Researcher: An arginine on one helix of this target is met by both chains of the starting antibody Fv. The target is a HicA-family addiction module toxin from Actinomycetota.

Its sequence is: MVSELPTRKVVKAFKDAGWTRGRTQGSHSVYDCPCGQHTFSLPDGHKTISPGVVRKVNDALTSCKEK

The starting Fv is: VH: QVQLVQSGAEVKKPGSSVKVSCKASGGSLYRHAVGWVRQAPGQGLEWVGSVVVRLDYINYARKFQGRVTITADKSSNIAYMELTSLRFEDTAVYYCARFDLTPPKSPGSPSLTFLAVWGQGTTVTVSS VL: QSALTQPPSASGSPGQSVTISCTGTYNSGVNMDGVSWYQQHAGKVPKLMIFEASKRPSGVPDRFSGSKSGNTASLTVSGLQAEDEADYYCSSELGGTGVLVFGGGTKLTVL

Predicted structure:
């Protein structure tokens, strides 16, 4: 069985990496990376994050160099 | 180059537990995933489960759900697989492998989930 | 029963070509576009030979090739050599989930 990841764990991962939550539209919030060069639209209005989004989250968190 | 070195062979009694370690050197596990594959004597390869280390995102094959625990310690760069309530049919070589959950580049593109880096395997023998 | 079906054995003479099939079970959720192939000599660690159905990692001889047609992936070993005698496994991901399945394996014998 493929599990979904609780949204709170993903939000914590963004915050721990220094991303900030910006505007929210419907079920999505835009997160801004600490370097200012990247954004990510996360469906954080849902209790869990689908496997496909987990892949994109992991890729996004890896792409931004922290200061 | 990343290398995965696993803990040594284990001989266990039925009903006991085993915990296999998988230490990475030459690269970090933190931004990656670790998968576990087993192979019983004379049998094929079988997926056990995985952990995406940074997100603590864990999946288990249905067959092992309830008996397996997969973890990773990012500070020591070691992943673990623990299998409980051991049975004779759990006798196998257990491999760890590193992979990434890379998103498809475009609609219809395949995922890049494949196992290029393997540990040497850990033989677990369940015998009375 | 695996969602990927392989013949249990295959054989060929030195210098010939052998093709091993890997067929996905209908409605299993297997992603045939991402099939990988692994070679395993007896007592050894599996080695990645093909990924993304047809791509070869660095260091894999070009006599190993992969293809996909419909719901069947194929591994072709041309110019067959004695060292090609091994077990071969196909694998793919269930629906982009990061969970892998393996075919039952094919024992390739070089005659």
């Amino acid at each position: 069985m493929v599990s979904e990841l609780p949204t709170r764990k993903v939000v914590k991962a963004f915050k721990d990496a220094g991303w900030t939550r910006g505007r929210t539209q419907g079920s999505h919030s835009v997160y801004d990376c600490p370097c200012g060069q990247h954004t990510f639209s996360l469906p954080d209005g849902h209790k869990t994050i689908s496997p496909g989004v987990v892949r994109k989250v992991n890729d996004a968190l890896t792409s931004c160099k922290e200061k | 180059q990343v290398q995965l070195v696993q803990s040594g062979a284990e001989v266990k009694k039925p009903g006991s537990s085993v915990k296999v370690s998988c230490k990475a050197s030459g690269g970090s596990l933190y931004r990656h995933a670790v998968g576990w594959v087993r192979q019983a004597p004379g049998q094929g390869l079988e997926w056990v489960g995985s952990v995406v280390v940074r997100l603590d995102y864990i999946n288990y094959a249905r067959k092992f759900q309830g008996r397996v625990t997969i973890t990773a310690d990012k500070s020591s760069n070691i992943a673990y697989m623990e299998l409980t309530s051991l049975r004779f049919e759990d006798t196998a070589v257990y491999y760890c492998a590193r992979f990434d959950l890379t998103p498809p580049k475009s609609p219809g593109s395949p995922s890049l989930t494949f196992l290029a880096v393997w540990g040497q395997g850990t033989t677990v023998t369940v015998s009375s | 029963q695996s969602a990927l079906t392989q013949p249990p054995s295959a054989s060929g003479s030195p210098g010939q070509s052998v093709t091993i099939s890997c067929t996905g079970t209908y409605n299993s959720g297997v992603n045939m576009d991402g099939v990988s192939w692994y070679q395993q000599h007896a007592g050894k660690v599996p080695k990645l030979m093909i990924f993304e159905a047809s791509k070869r990692p660095s260091g894999v001889p070009d006599r190993f090739s992969g293809s996909k047609s419909g719901n069947t992936a194929s591994l072709t070993v041309s110019g067959l050599q004695a060292e090609d005698e091994a077990d071969y496994y196909c694998s793919s991901e269930l629906g982009g989930t990061g969970v892998l399945v393996f075919g039952g394996g094919t024992k390739l014998t070089v005659l």

How do they meet?

Modeller: Every structure and binding effect here comes from computation, and none from experiment. Numbering runs sequentially along each chain, without an antibody scheme. That arginine, target Arg55, forms a salt bridge with light-chain Glu93 and also meets CDR-H3. CDR-H2 lies against the target's N-terminal loop and helices.

Researcher: What happens with heavy-chain arginine 31 to lysine, together with heavy-chain leucine 112 to arginine?

Modeller: Arg31, in CDR-H1, grazes target Leu61 and Thr62, while Leu112, in CDR-H3, has no lasting contact. Predicted binding is stronger, so this mutant becomes the incumbent, the design that further changes build on. Lys31 makes no regular contact, Arg112 brushes target Asp59, and heavy-chain Leu55 shifts from target Val57 to Asn58. Attraction to Asp59 may help, but neither change can be credited alone.

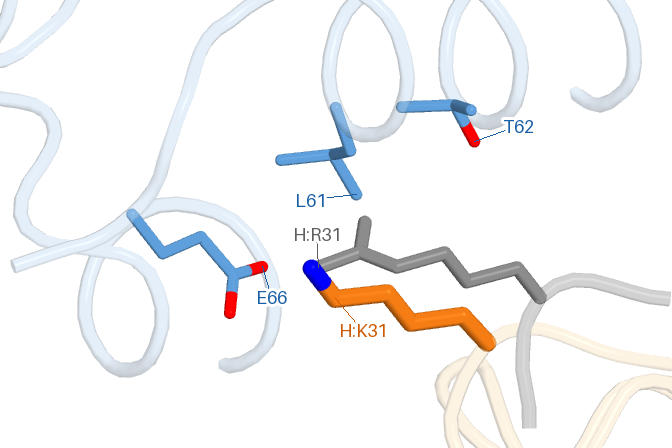
Heavy-chain arginine 31 to lysine, with the old side chain gray, the new one orange, and target Leu61, Thr62 and Glu66 blue. Throughout, dashed lines are the polar contacts of just the one model drawn; the discussion ignores those that don't recur across predictions.

Researcher: And heavy-chain leucine 55 to isoleucine with heavy-chain proline 103 to tyrosine?

Modeller: Leu55, in CDR-H2, rests against target Leu5 and Asn58, and Pro103, in CDR-H3, against target Arg55 and Asp59. The pair is computed to be unfavorable and is dropped. Ile55 trades Asn58 for target Ala13, Tyr103 adds target Lys56, and heavy-chain Asn59 loses a hydrogen bond to target Ser3. Either new shape could be disturbing the fit.

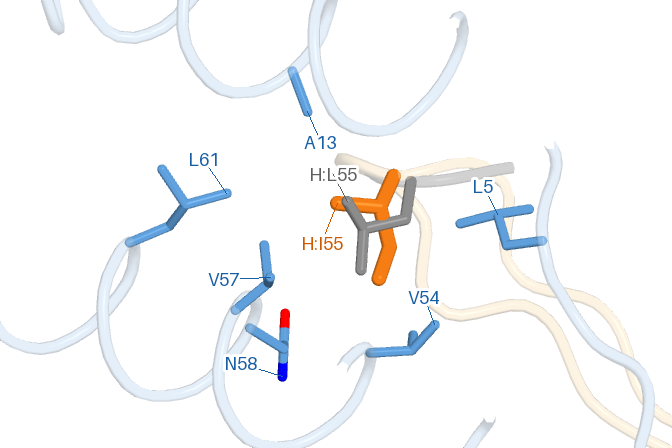
Heavy-chain leucine 55 to isoleucine, with target residues including Leu5, Ala13 and Asn58.

Researcher: What about heavy-chain proline 110 to leucine?

Modeller: This CDR-H3 proline has no consistent partner on the target. Predicted binding is about the same, and the incumbent stays. Leucine finds no partner either, which probably explains the result, although heavy-chain Pro103 slips off target Arg55.

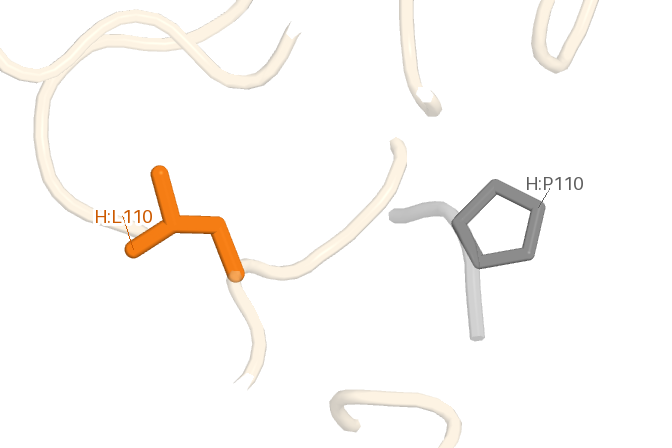
Heavy-chain proline 110 to leucine, with the old binder laid onto the new pose and no target residue close enough to draw.

Researcher: How does heavy-chain asparagine 59 to glutamine fare?

Modeller: Asn59, in CDR-H2, touches target Val2 and hydrogen-bonds to the backbone and side chain of target Ser3. The change is predicted to weaken binding, so asparagine remains. Glutamine only skims target Met1, Val2 and Ser3. Its extra methylene likely carries the amide out of bonding position.

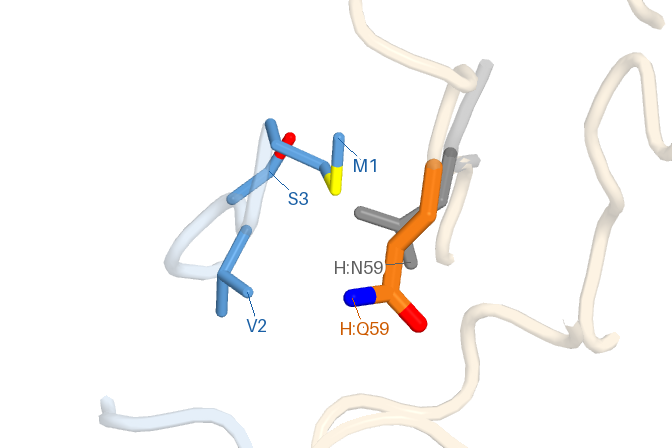
Heavy-chain asparagine 59 to glutamine, beside target Met1, Val2 and Ser3.

Researcher: And heavy-chain asparagine 59 to serine, with heavy-chain threonine 113 to asparagine?

Modeller: Asn59 holds target Val2 and Ser3, while Thr113, in CDR-H3, lightly touches target Arg55. This mutant is expected to be a weaker binder and is set aside. Ser59 keeps Val2 but loses the bonds to Ser3, and Asn113 has no lasting contact. Serine may be too short, though the two effects cannot be separated.

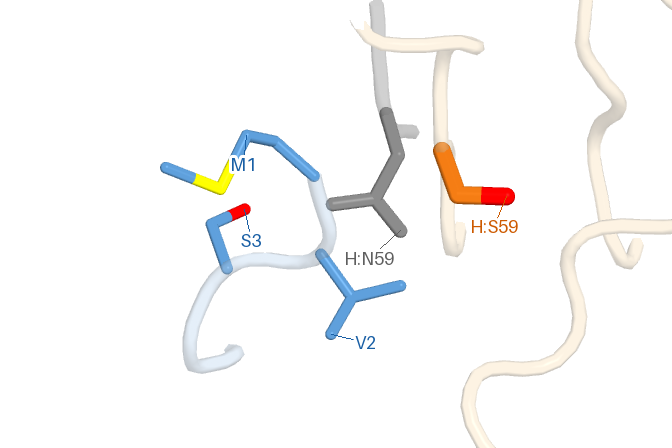
Heavy-chain asparagine 59 to serine, beside target Met1, Val2 and Ser3.

Researcher: What does heavy-chain leucine 55 to valine do?

Modeller: It replaces the side chain lying against target Leu5 and Asn58. Predicted binding is much weaker, and leucine stays. The complex cannot be placed reliably, so the new contacts are unknown. Valine is shorter and branches next to the backbone, and plausibly cannot reach the same surface.

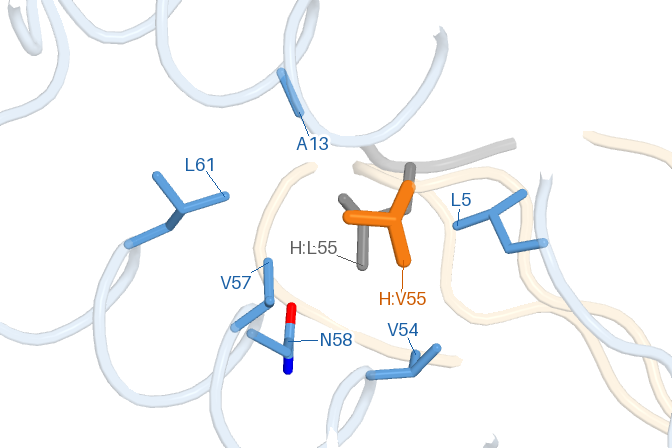
Heavy-chain leucine 55 to valine, with target residues including Leu5, Val57 and Asn58.

Researcher: And heavy-chain leucine 55 to histidine?

Modeller: The same contacts with target Leu5 and Asn58 are involved. The mutant is predicted to bind far more weakly and is not kept. Again there is no trustworthy arrangement to read, but a rigid, polar ring may suit this largely aliphatic patch poorly.

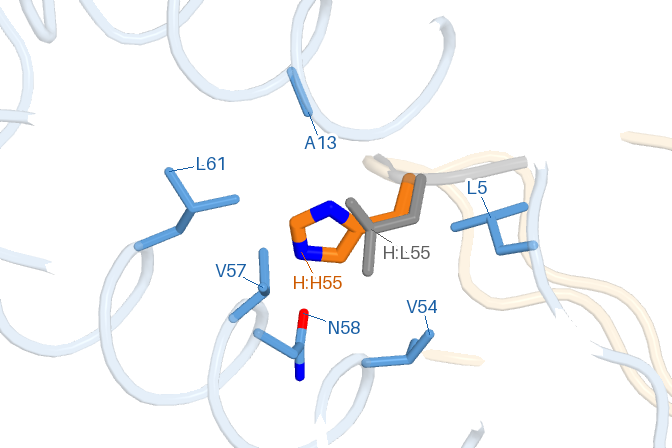
Heavy-chain leucine 55 to histidine, laid onto the earlier design's pose near target Leu5, Val57 and Asn58.

Researcher: What about heavy-chain arginine 54 to methionine?

Modeller: Arg54, in CDR-H2, leans on target Leu61 and hydrogen-bonds to target Thr62. The change is computed to be favorable and joins the incumbent. Methionine keeps Leu61 without the hydrogen bond. Heavy-chain Lys31 now meets Thr62 and heavy-chain Leu55 reaches target Ala13, although heavy-chain Lys74 approaches the similarly charged target Lys12. An uncharged side chain probably suits the hydrophobic Leu61 better.

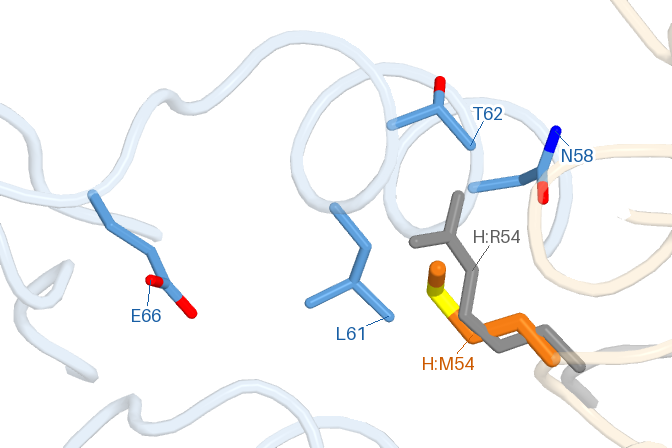
Heavy-chain arginine 54 to methionine, with target Asn58, Leu61, Thr62 and Glu66.

Researcher: How about heavy-chain threonine 102 to isoleucine plus heavy-chain proline 104 to tryptophan?

Modeller: In CDR-H3, the backbone of Thr102 hydrogen-bonds to target Arg55, while Pro104 has no regular contact. Together the changes are predicted to weaken binding greatly, and the incumbent stands. No dependable pose emerges to explain this. Removing a proline while adding bulk may reshape the loop, but either change could be responsible.

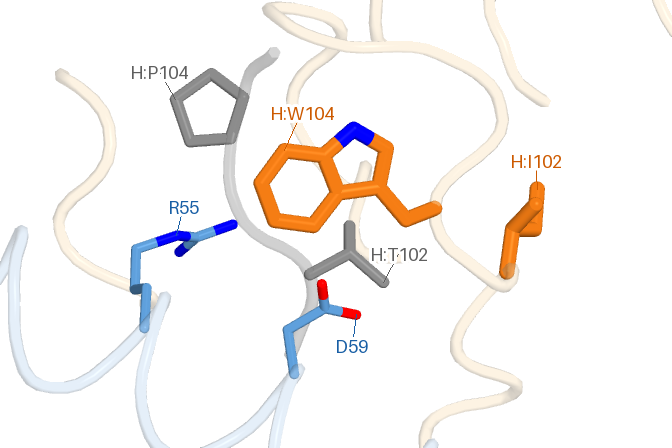
Heavy-chain threonine 102 to isoleucine and proline 104 to tryptophan, laid onto the earlier design's pose near target Arg55 and Asp59.

Researcher: What happens with light-chain glycine 98 to tyrosine?

Modeller: Gly98, in CDR-L3, only brushes target Arg55. This mutant is expected to be a stronger binder and becomes the incumbent. Tyrosine lies against Arg55 and hydrogen-bonds to target Asn58, apparently using space that glycine leaves empty. Heavy-chain Lys31 gains a bond to the backbone of target Cys64, heavy-chain Val52 meets Asn58, and heavy-chain Leu55 exchanges target Ala13 for Val57. Heavy-chain Lys74 leaves target Lys12, also giving up a salt bridge with target Asp16.

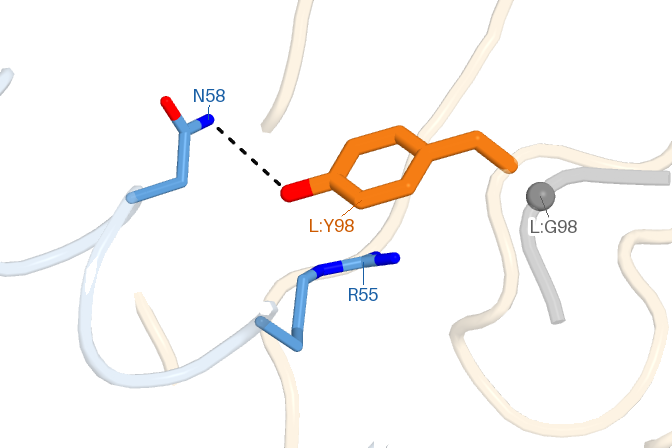
Light-chain glycine 98 to tyrosine, with target Arg55 and Asn58.

Researcher: And heavy-chain aspartate 56 to arginine?

Modeller: Asp56, in CDR-H2, forms a salt bridge with target Lys9. Predicted binding is weaker, so aspartate is retained. Arginine merely grazes target Leu5. Losing the charge pair seems to outweigh new hydrogen bonds from the heavy-chain Ile58 backbone to target Ser3 and from light-chain Tyr98 to target Arg55.

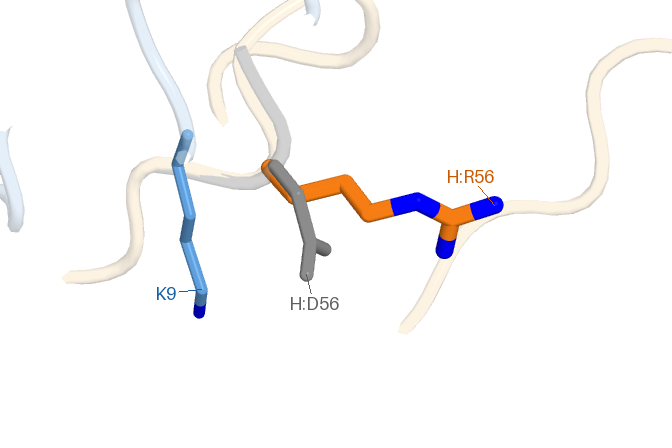
Heavy-chain aspartate 56 to arginine, with target Lys9.

Researcher: What about light-chain glycine 96 to tyrosine?

Modeller: This CDR-L3 glycine hydrogen-bonds through its backbone to target Arg55. The change is computed to be roughly neutral and is not adopted. Tyrosine instead rests against target Gly52 and Arg55. Among other shifts, heavy-chain Ser111 gains a bond to target Asp59 and loses one to Arg55. The gains and losses appear to cancel.

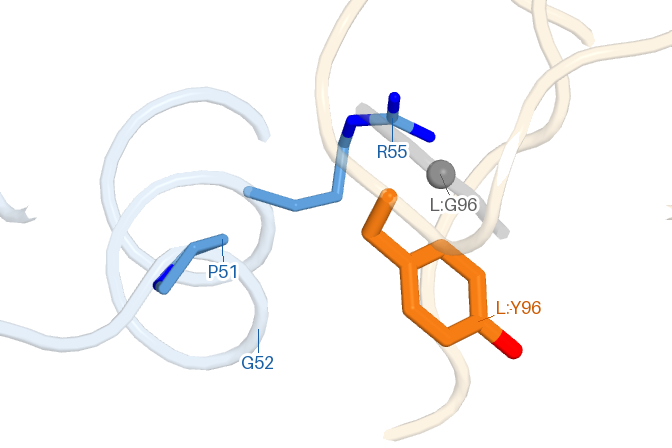
Light-chain glycine 96 to tyrosine, with target Pro51, Gly52 and Arg55.

Researcher: How does heavy-chain proline 110 to leucine behave in this incumbent?

Modeller: Pro110 now skims target Arg55. Predicted binding is again essentially unchanged, and proline stays. Leucine settles against target Arg55 and Lys56, and nearby binder residues add contacts with Arg55, but CDR-H2 loses packing against target Val10 and Ser3. One part of the interface may be gaining at another's expense.

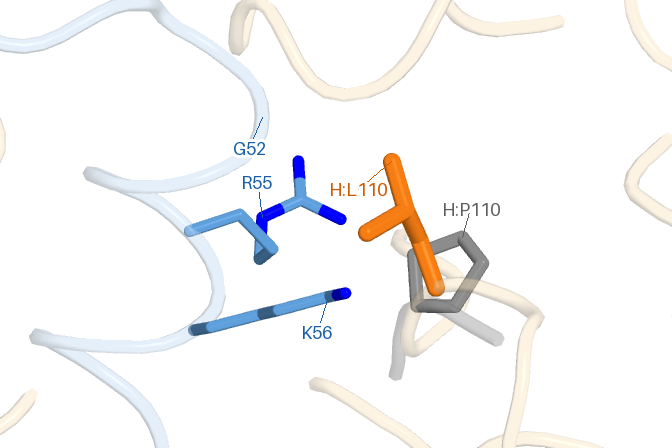
Heavy-chain proline 110 to leucine, with target Gly52, Arg55 and Lys56.

Researcher: And heavy-chain leucine 55 to glutamine?

Modeller: Leu55 now sits among target Leu5, Val10, Val57, Asn58 and Leu61. The mutant is predicted to bind about as tightly, so the incumbent holds. Glutamine touches target Leu5, Ala13 and Val57 and hydrogen-bonds to the backbone of target Val54, perhaps offsetting its polarity. Like leucine, it is flexible and unbranched next to the backbone, whereas isoleucine and valine branch early and histidine carries a ring. Shape may therefore matter more than hydrophobicity, though those mutants come from an earlier incumbent, and isoleucine comes with another change.

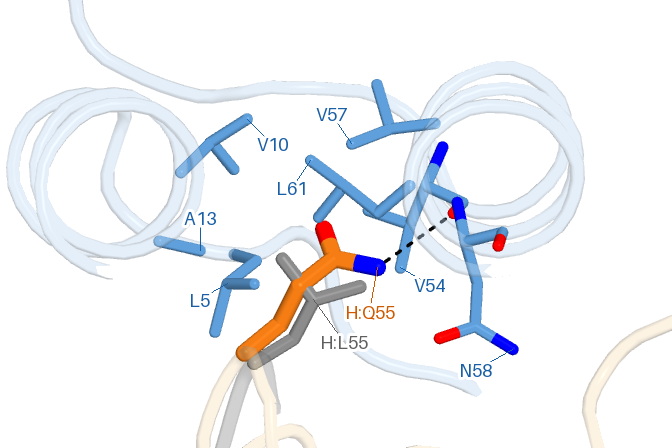
Heavy-chain leucine 55 to glutamine, with target residues including Leu5, Ala13, Val54 and Val57.

Researcher: What does heavy-chain tyrosine 57 to leucine do?

Modeller: Tyr57, in CDR-H2, hydrogen-bonds to the backbone of target Ser3 and lies across Ser3, Leu5 and Val54. The change is computed to be strongly unfavorable and is discarded. Leucine meets only target Val2, and heavy-chain Val52 and Leu55 lose contacts too. The ring and hydroxyl likely help seat the whole loop.

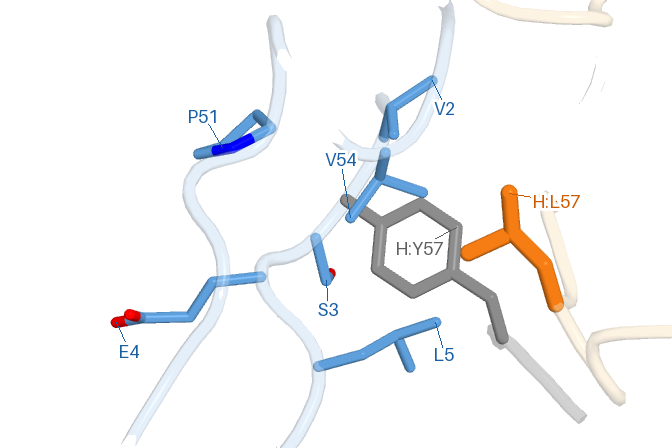
Heavy-chain tyrosine 57 to leucine, with target residues including Val2, Ser3, Leu5 and Val54.

Researcher: How about heavy-chain asparagine 59 to tyrosine?

Modeller: Asn59 still touches target Val2 and bonds to the Ser3 backbone. This mutant is expected to be a much weaker binder, so asparagine stays. Tyrosine keeps Val2, adds target Val54 and bonds to the backbone of target Pro51 instead. New backbone bonds appear elsewhere, but heavy-chain Leu55 loses target Leu5 and Asn58, and heavy-chain Lys31 loses target Cys64. The ring may displace the binder. Every replacement here loses the Ser3 bond, which suggests that it matters.

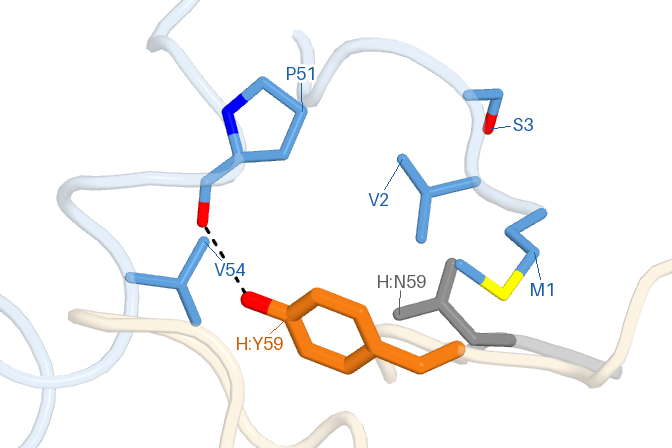
Heavy-chain asparagine 59 to tyrosine, with target residues including Val2, Ser3, Pro51 and Val54.

Researcher: And heavy-chain proline 110 to leucine with heavy-chain threonine 113 to tyrosine?

Modeller: Both old residues make only glancing contact with target Arg55. Predicted binding is about level, and neither change is kept. Leu110 remains peripheral, while Tyr113 lies against Arg55 and hydrogen-bonds to target Asn58. Heavy-chain Leu55 gains target Ala13, but heavy-chain Lys74 again nears target Lys12. That repulsion might offset the gains, though the contacts do not settle it.

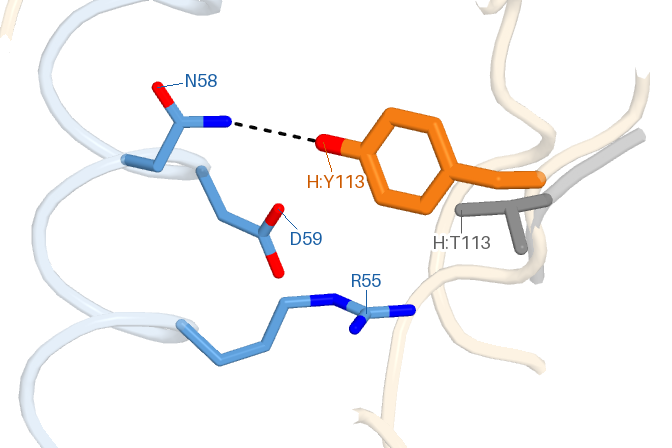
Heavy-chain threonine 113 to tyrosine, with target Arg55, Asn58 and Asp59.

Researcher: Which design is best overall?

Modeller: The incumbent carrying heavy-chain arginine 31 to lysine, arginine 54 to methionine and leucine 112 to arginine, plus light-chain glycine 98 to tyrosine. It is predicted to bind much more tightly than the start, with moderate confidence in the modelled interface.

Its sequence is: VH: QVQLVQSGAEVKKPGSSVKVSCKASGGSLYKHAVGWVRQAPGQGLEWVGSVVVMLDYINYARKFQGRVTITADKSSNIAYMELTSLRFEDTAVYYCARFDLTPPKSPGSPSRTFLAVWGQGTTVTVSS VL: QSALTQPPSASGSPGQSVTISCTGTYNSGVNMDGVSWYQQHAGKVPKLMIFEASKRPSGVPDRFSGSKSGNTASLTVSGLQAEDEADYYCSSELGGTYVLVFGGGTKLTVL

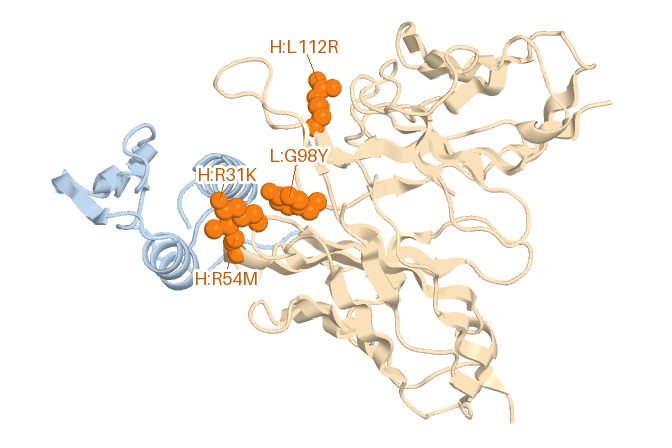
The whole final complex, with the target pale blue, the binder pale orange, and side chains that differ from the start as orange spheres.

Researcher: So what does this target want from a binder?

Modeller: The predictions favor a closely fitted CDR-H2. That means heavy-chain Met54 against target Leu61, leucine or the similarly flexible glutamine at heavy-chain 55, and a negative charge at heavy-chain 56 facing target Lys9. Heavy-chain Tyr57 and Asn59 supply the ring and short amide that hold the target's N-terminal loop.

Around target Arg55, they favor light-chain Tyr98, which also bonds to target Asn58. Light-chain Glu93 and heavy-chain Ser111 provide polar partners for that arginine, though no mutant tests them. Heavy-chain Lys31 and Arg112 are supported only as a pair.

They argue against valine or histidine at heavy-chain 55, reversing the charge at 56, removing the ring at 57, resizing 59, or adding bulk at 102 and 104 together. Larger side chains at light-chain 96 or heavy-chain 110 and 113 can add contacts, but bring no predicted gain in binding.